The target is a CRM domain-containing protein.

Target sequence: MLTGKQKRFLRAEAHHLTPIFQVGKGGVNENMITQIKEALEVRELIKVAILQNNNDDKHQVAEDLAAGAGAELVQLIGHTVVLYKESRENKTIKLP

Starting nanobody, numbered sequentially along the chain: QVQLVESGGGLVQAGGSLRLSCAASGSSISRYIMGWYRQAPGKQRELVAVIFGKGGTYYADSVEGRSTISSDNAKNTVYLQLSSLKPEDTAVYYCNAQRLKYSRRGSEDDYWGQGTQVTVSS

Co-folded model of the target and the binder:
């Protein structure tokens, strides 16, 4: 579980990231979660976009992404979700 | 520190295919999450496909099943194969590189090419 200081640090680090996943009309699905898990193992901190054609509650989408991937929900702002998960084999981010 | 040059765009009839290339220089593509994004007139830039790490990929719903992203580390080049093209695929396609491993925040995190135009006629 991340502390408030750690979340603020991660939000700052994520500010410039470009989304590498997006949630559209189909919502959150198993294939997307599998790919997110693989991405987090490689790069611990990622950004996911929620498209305008998605009809789900954005907060529920963010929670589903985090829970499915076993990741920390760092931020939901506007239509953007930031996820963090410490890599087992590629740890690079040093949390405060 | 990395430069990206896209090529392979052009005019194609609906139902046709194109292979876009993104040649990288200055650093190895193996150090980056490589991706293709596109921007149609009057619209925001959107994700098309990304390739990360050990062959992990993600495709936008709009192109899934008719696109393939791949990489050739020896040529330091990333490809996007598009098939069954539709007029809605008309856009400028951009290559993007994001550092795979976090090392330091700042100047090496995100690079963009100049783009290559794809126009699909009906």
């Amino acid at each position: 579980m991340l502390t408030g200081k750690q979340k603020r640090f991660l939000r700052a680090e994520a500010h410039h990231l470009t989304p590498i996943f997006q949630v559209g009309k189909g919502g959150v699905n198993e294939n997307m979660i599998t790919q997110i898990k693989e991405a987090l193992e490689v790069r611990e901190l990622i950004k996911v976009a929620i498209l305008q054609n998605n009809n789900d509650d954005k907060h529920q989408v963010a929670e589903d992404l985090a829970a499915g991937a076993g990741a920390e929900l760092v931020q939901l702002i506007g239509h953007t979700v930031v996820l963090y998960k410490e890599s087992r084999e590629n740890k690079t981010i040093k949390l405060p | 520190q990395v430069q990206l040059v896209e090529s392979g765009g052009g005019l194609v009839q609906a139902g046709g295919s194109l292979r876009l290339s993104c040649a990288a220089s200055g650093s190895s593509i193996s150090r980056y999450i490589m991706g293709w994004y596109r921007q149609a007139p009057g619209k925001q830039r959107e994700l098309v496909a990304v390739i990360f790490g050990k062959g992990g990929t993600y495709y936008a719903d709009s192109v899934e099943g008719r696109s393939t992203i791949s990489s050739d580390n020896a040529k330091n080049t990333v490809y996007l194969q598009l098939s069954s093209l539709k007029p809605e695929d008309t856009a400028v396609y951009y290559c993007n590189a994001q550092r795979l491993k976090y090392s330091r925040r700042g100047s090496e995190d995100d690079y963009w090419g100049q783009g290559t135009q794809v126009t699909v006629s009906s």

All structures and binding outcomes here are computed, not measured in an assay.

Design 1 makes the edits I33->V, T57->N and Y58->D. The binder's I33 (CDR1) rests against the target's I20 and R43. In CDR2, T57's backbone hydrogen-bonds to target Q35, while Y58 covers target F21 and Q22 and bonds to the latter's backbone. With these edits, the binder is predicted to grip far worse. V33 hardly reaches I20 and D58 keeps only F21, though N57 retains the backbone bond. Lost packing is a likely cause.

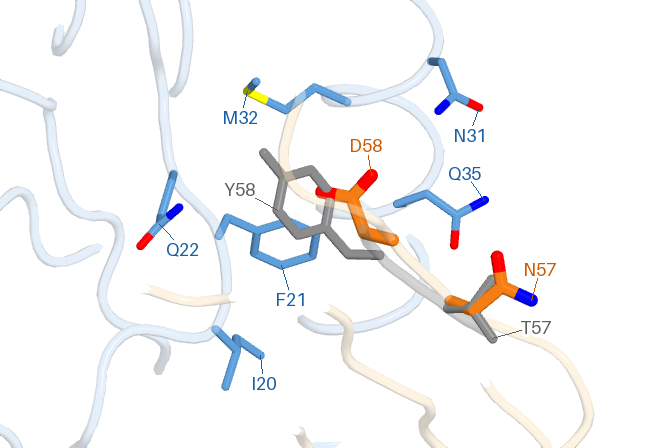
Y58->D and T57->N near target F21, Q22 and Q35, with old side chains gray, new ones orange and target residues blue. The close-ups each come from a single predicted structure, whose polar contacts are dashed; only those that persist from model to model count as bonds in the text.

Design 2 tries V50->I, Y58->L and D110->L. Besides Y58's patch, this involves target I20, touched by V50 in CDR2, and target T18, hydrogen-bonded by D110 in CDR3. In this variant, the modelled hold is far weaker. No reliable complex emerges, so contacts cannot explain why.

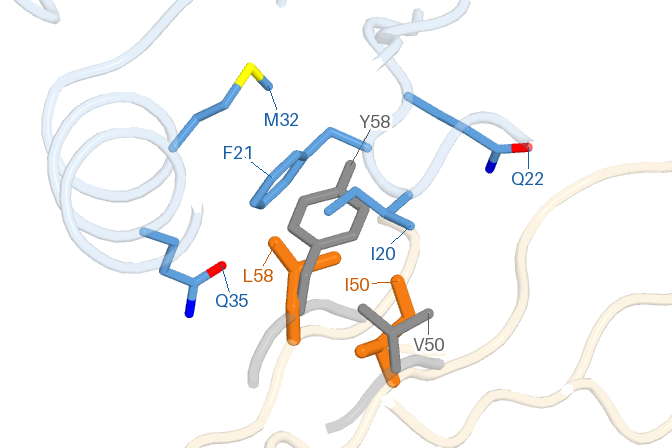
Y58->L and V50->I beside target I20, F21 and Q22.

Design 3 combines I33->L with R105->L and D109->L in CDR3, where R105 forms a salt bridge with target E13 and D109 hydrogen-bonds to target H16. With these introduced, predicted affinity holds about steady. L33 keeps target I20, while neither CDR3 leucine finds a lasting partner, suggesting those polar links contribute little.

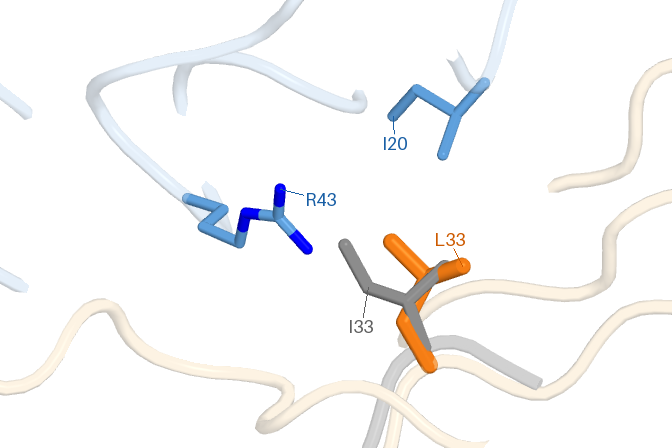
I33->L next to target I20 and R43.

Design 4 carries Y58->R, Y102->K and R105->S. Y58 and R105 meet the target as before, and CDR3's Y102 bonds to target E13 and lies against E13, T92 and I93. This binder is expected to grip far worse, and its placement is uncertain. Trading aromatic rings for flexible, charged chains may remove too much packing.

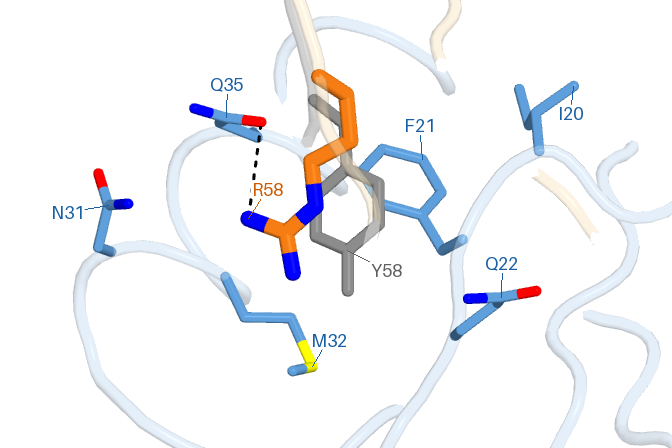
Y58->R near target F21 and Q22.

Design 5 makes T57->I, R99->N and R105->K. The old residues reach target Q35, R43 and E13 respectively, the first two through their own backbones. The computed hold is essentially unchanged. I57 keeps its bond, which needs no particular side chain. N99 only grazes R43 and K105 lets go of E13, again suggesting a dispensable salt bridge.

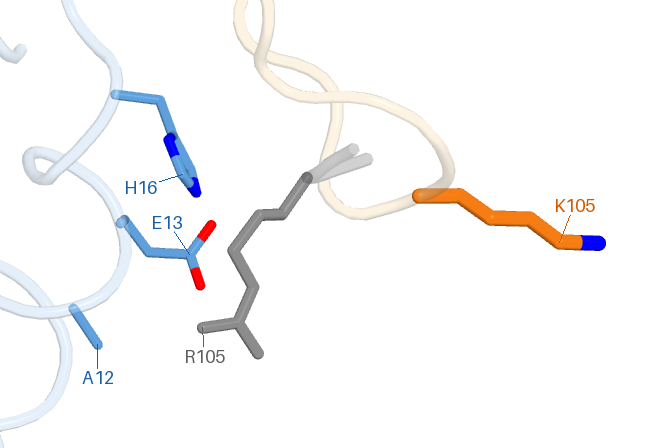
R105->K near target E13 and H16.

Design 6 brings Y58->N, L100->V and D109->Y. Y58 covers target F21 and Q22, CDR3's L100 touches target V42, and D109 bonds to target H16. Predicted affinity rises, and this replaces the starting nanobody as the incumbent. N58 stays against F21 and hydrogen-bonds to the backbone of target I20, V100 keeps V42, and Y109 leans on H16. A short amide plausibly suits that exposed backbone, although no edit is isolated.

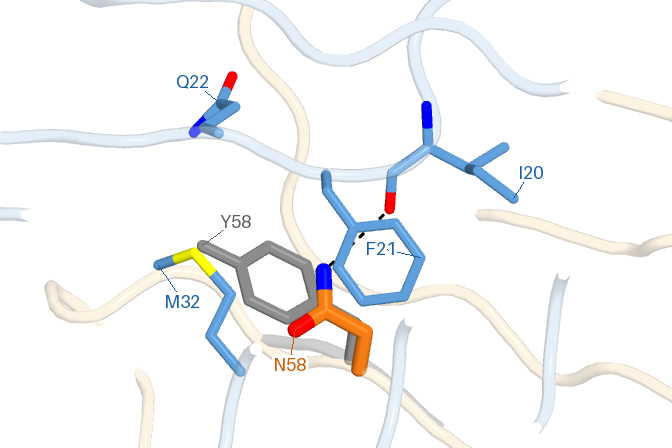
Y58->N beside target I20, F21 and Q22.

Design 7 adds I33->M, T57->H and R99->E. In the incumbent, I33 contacts target I20 and R43, T57 bonds to target Q35, and R99 brushes R43. The binder is predicted to grip about the same. M33 extends to target A39 and V42, and H57 and E99 make backbone bonds to Q35 and R43. The binder's Q98 comes off target T18, perhaps offsetting any gain.

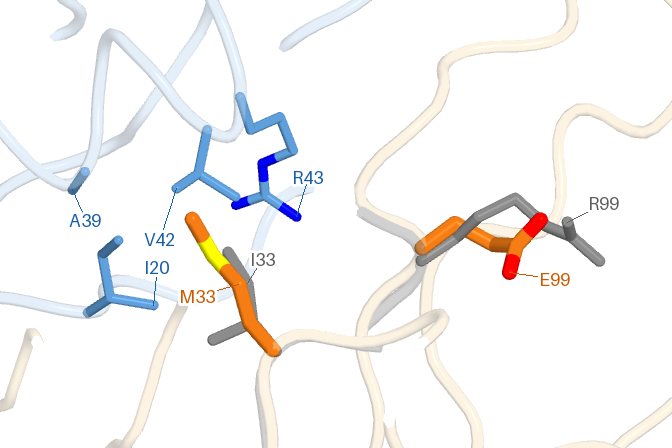
I33->M and R99->E with target I20, A39, V42 and R43.

Design 8 tries G53->P in CDR2 with N96->Y and G106->F in CDR3, positions that only skim target V42, T18 and H16 respectively. Here the modelled hold is much weaker. Y96 settles on T18, but P53 and F106 have no stable partner. The binder's F52 moves from target Q35 and E38 onto I20, which V50 loses. Replacing glycines or adding bulk may have shifted the fit.

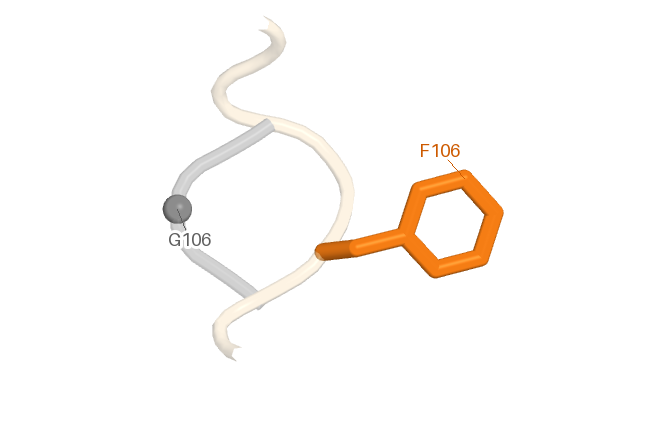
G106->F, with the old binder laid onto the new pose and no target residue close enough to draw.

Design 9 makes F52->Y, K101->Y and Y102->W. CDR2's F52 nestles between target F21 and the helix bearing Q35, E38 and A39. K101 touches target T92, and Y102 target E13 and I93. Computed affinity falls sharply. Y52 keeps only F21 and A39, Y101 stays on T92, and W102 moves to target L17. Either enlarged ring, at 52 or 102, may fit its old site poorly.

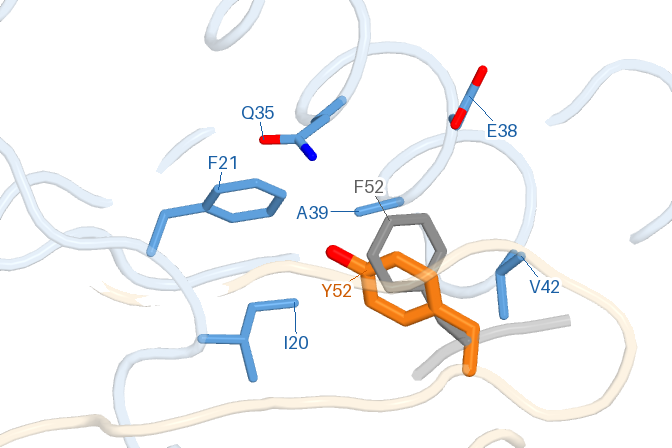
F52->Y among target F21, Q35, E38 and A39.

Design 10 combines F52->L, Q98->F and G106->L. F52 fills the site just described, CDR3's Q98 touches target T18 and bonds to target R43, and G106 skims target H16. This binder is predicted to grip far worse. It finds no dependable pose, so blaming the lost ring or hydrogen bond is guesswork.

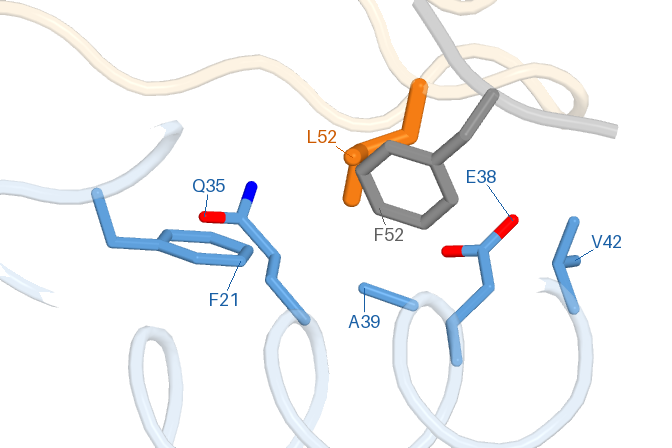
F52->L among target F21, Q35, E38 and A39.

Design 11 carries G56->K, R99->P and Y102->L. CDR2's G56 hardly reaches target Q35 and E38, R99 brushes target R43, and Y102 sits on target E13 and I93. The modelled hold is stronger, making this the incumbent. K56 lies along E38, P99 still brushes R43, and L102 moves onto target R43 and L45. Lysine near an acid and leucine against a nonpolar patch could both help.

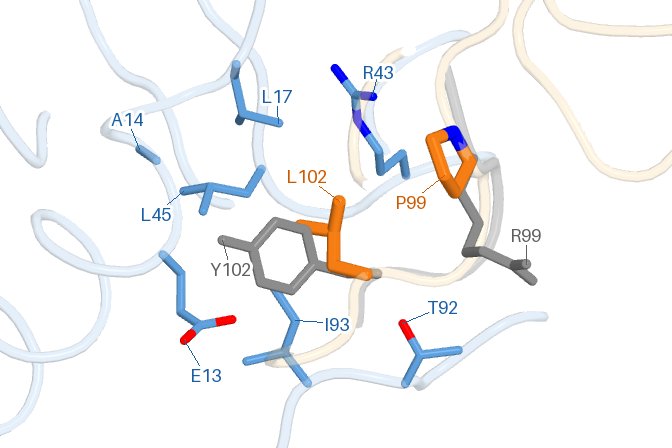
Y102->L and R99->P near target E13, R43, L45 and I93.

Design 12 makes I33->V, P99->S and Y109->Q, where I33 meets target I20 and R43, P99 grazes R43, and Y109 rests on target H16. With these introduced, predicted affinity falls. S99 gains a backbone bond to R43, but V33 scarcely reaches I20 and Q109 leaves H16. The lost packing seems to outweigh the added hydrogen bonding.

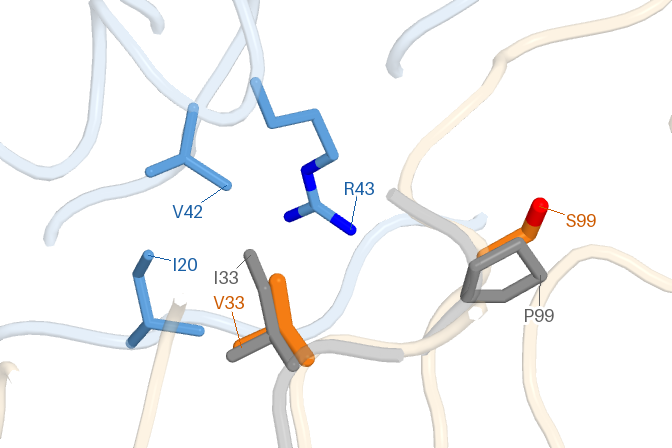
I33->V and P99->S near target I20, V42 and R43.

Design 13 tries I33->V, F52->K and V100->H, replacing residues that cover target I20, F21, V42 and their neighbours. This binder is expected to grip far worse. No convincing complex forms in the model, possibly because polar side chains now face a largely nonpolar surface.

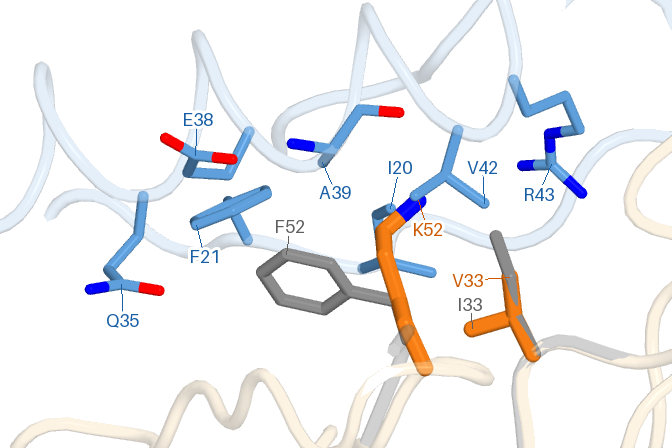
F52->K and I33->V laid onto the incumbent's pose, near target I20, F21, E38 and R43.

Design 14 brings I33->D, V100->W and L102->I. The old residues contact target I20 and R43, V42, and R43 and L45 respectively. The computed hold is far weaker. D33 forms a salt bridge with R43 but abandons I20, W100 loses V42, and I102 shifts to target E13 and I93. A charge pair apparently cannot replace that nonpolar packing.

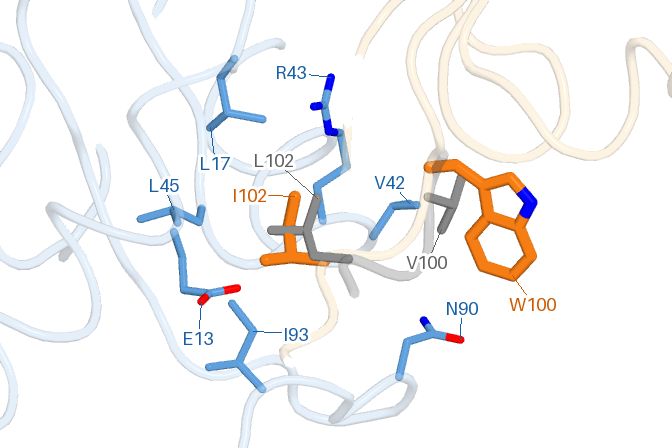
L102->I and V100->W near target E13, V42, R43, L45 and I93.

Design 15 makes K56->S, Q98->I and Y109->L, at residues that meet target E38, R43 and H16 respectively. Predicted affinity drops steeply. S56 hydrogen-bonds to E38 and L109 keeps H16, but I98 rests on target T18 without bonding to R43, and the binder's F52 loses E38. Design 10 also replaces Q98, so its amide may matter, though neither design isolates it.

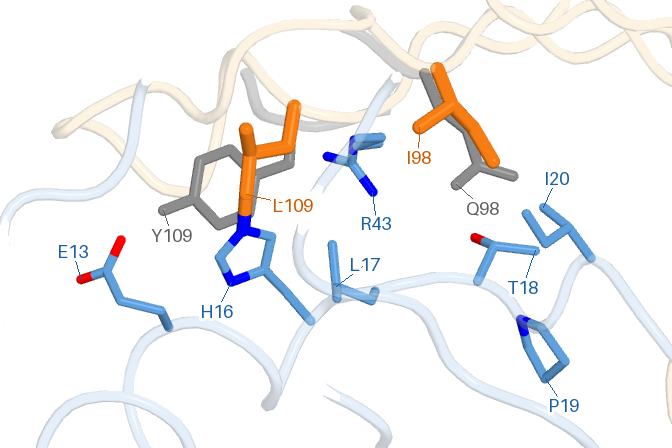
Q98->I and Y109->L near target H16, T18 and R43.

Design 16 combines R31->D, S103->P and Y109->R. CDR1's R31 has no lasting contact, CDR3's S103 grazes target E13, and Y109 lies on target H16. The binder is predicted to grip about the same, so the incumbent stays. D31 remains free, P103 remains peripheral, and R109 both touches and hydrogen-bonds to H16, probably standing in for the ring.

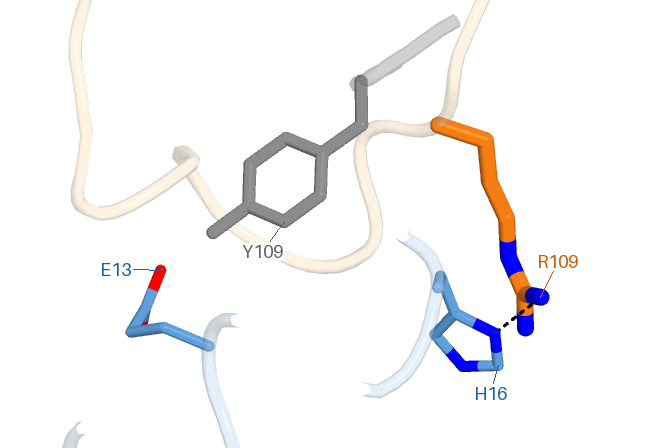
Y109->R beside target E13 and H16.

The best overall is design 11, predicted to bind far better than the start, with a confidently modelled interface. It carries Y58->N, L100->V and D109->Y from design 6, plus G56->K, R99->P and Y102->L.

Final sequence: QVQLVESGGGLVQAGGSLRLSCAASGSSISRYIMGWYRQAPGKQRELVAVIFGKGKTNYADSVEGRSTISSDNAKNTVYLQLSSLKPEDTAVYYCNAQPVKLSRRGSEYDYWGQGTQVTVSS

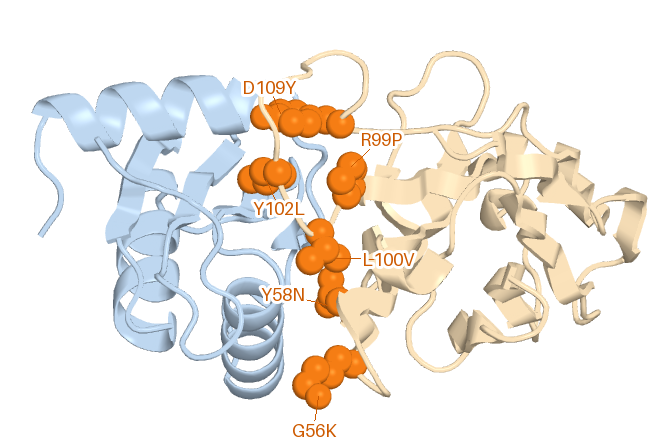
The whole final complex, target pale blue and binder pale orange, with side chains that differ from the start as orange spheres.

Since the edits come in groups, each position's preference is an inference. The predictions favor nonpolar cover over the target's I20, F21, A39 and V42: on the binder, phenylalanine at 52, isoleucine, leucine or methionine at 33, and valine or leucine at 100, supported by L47 and V50. The binder's Y37, D110 and W112 hold target T18, while Q98 offers an amide to target R43.

Around that core, they favor asparagine at 58 for the target's backbone, lysine at 56 beside target E38, leucine at 102 against target R43 and L45, and tyrosine or arginine at 109 on target H16. Binder positions 57, 99 and 105 look tolerant. The predictions argue against shortening or charging residue 33, replacing F52, making residue 98 nonpolar, or giving up packing to gain a salt bridge.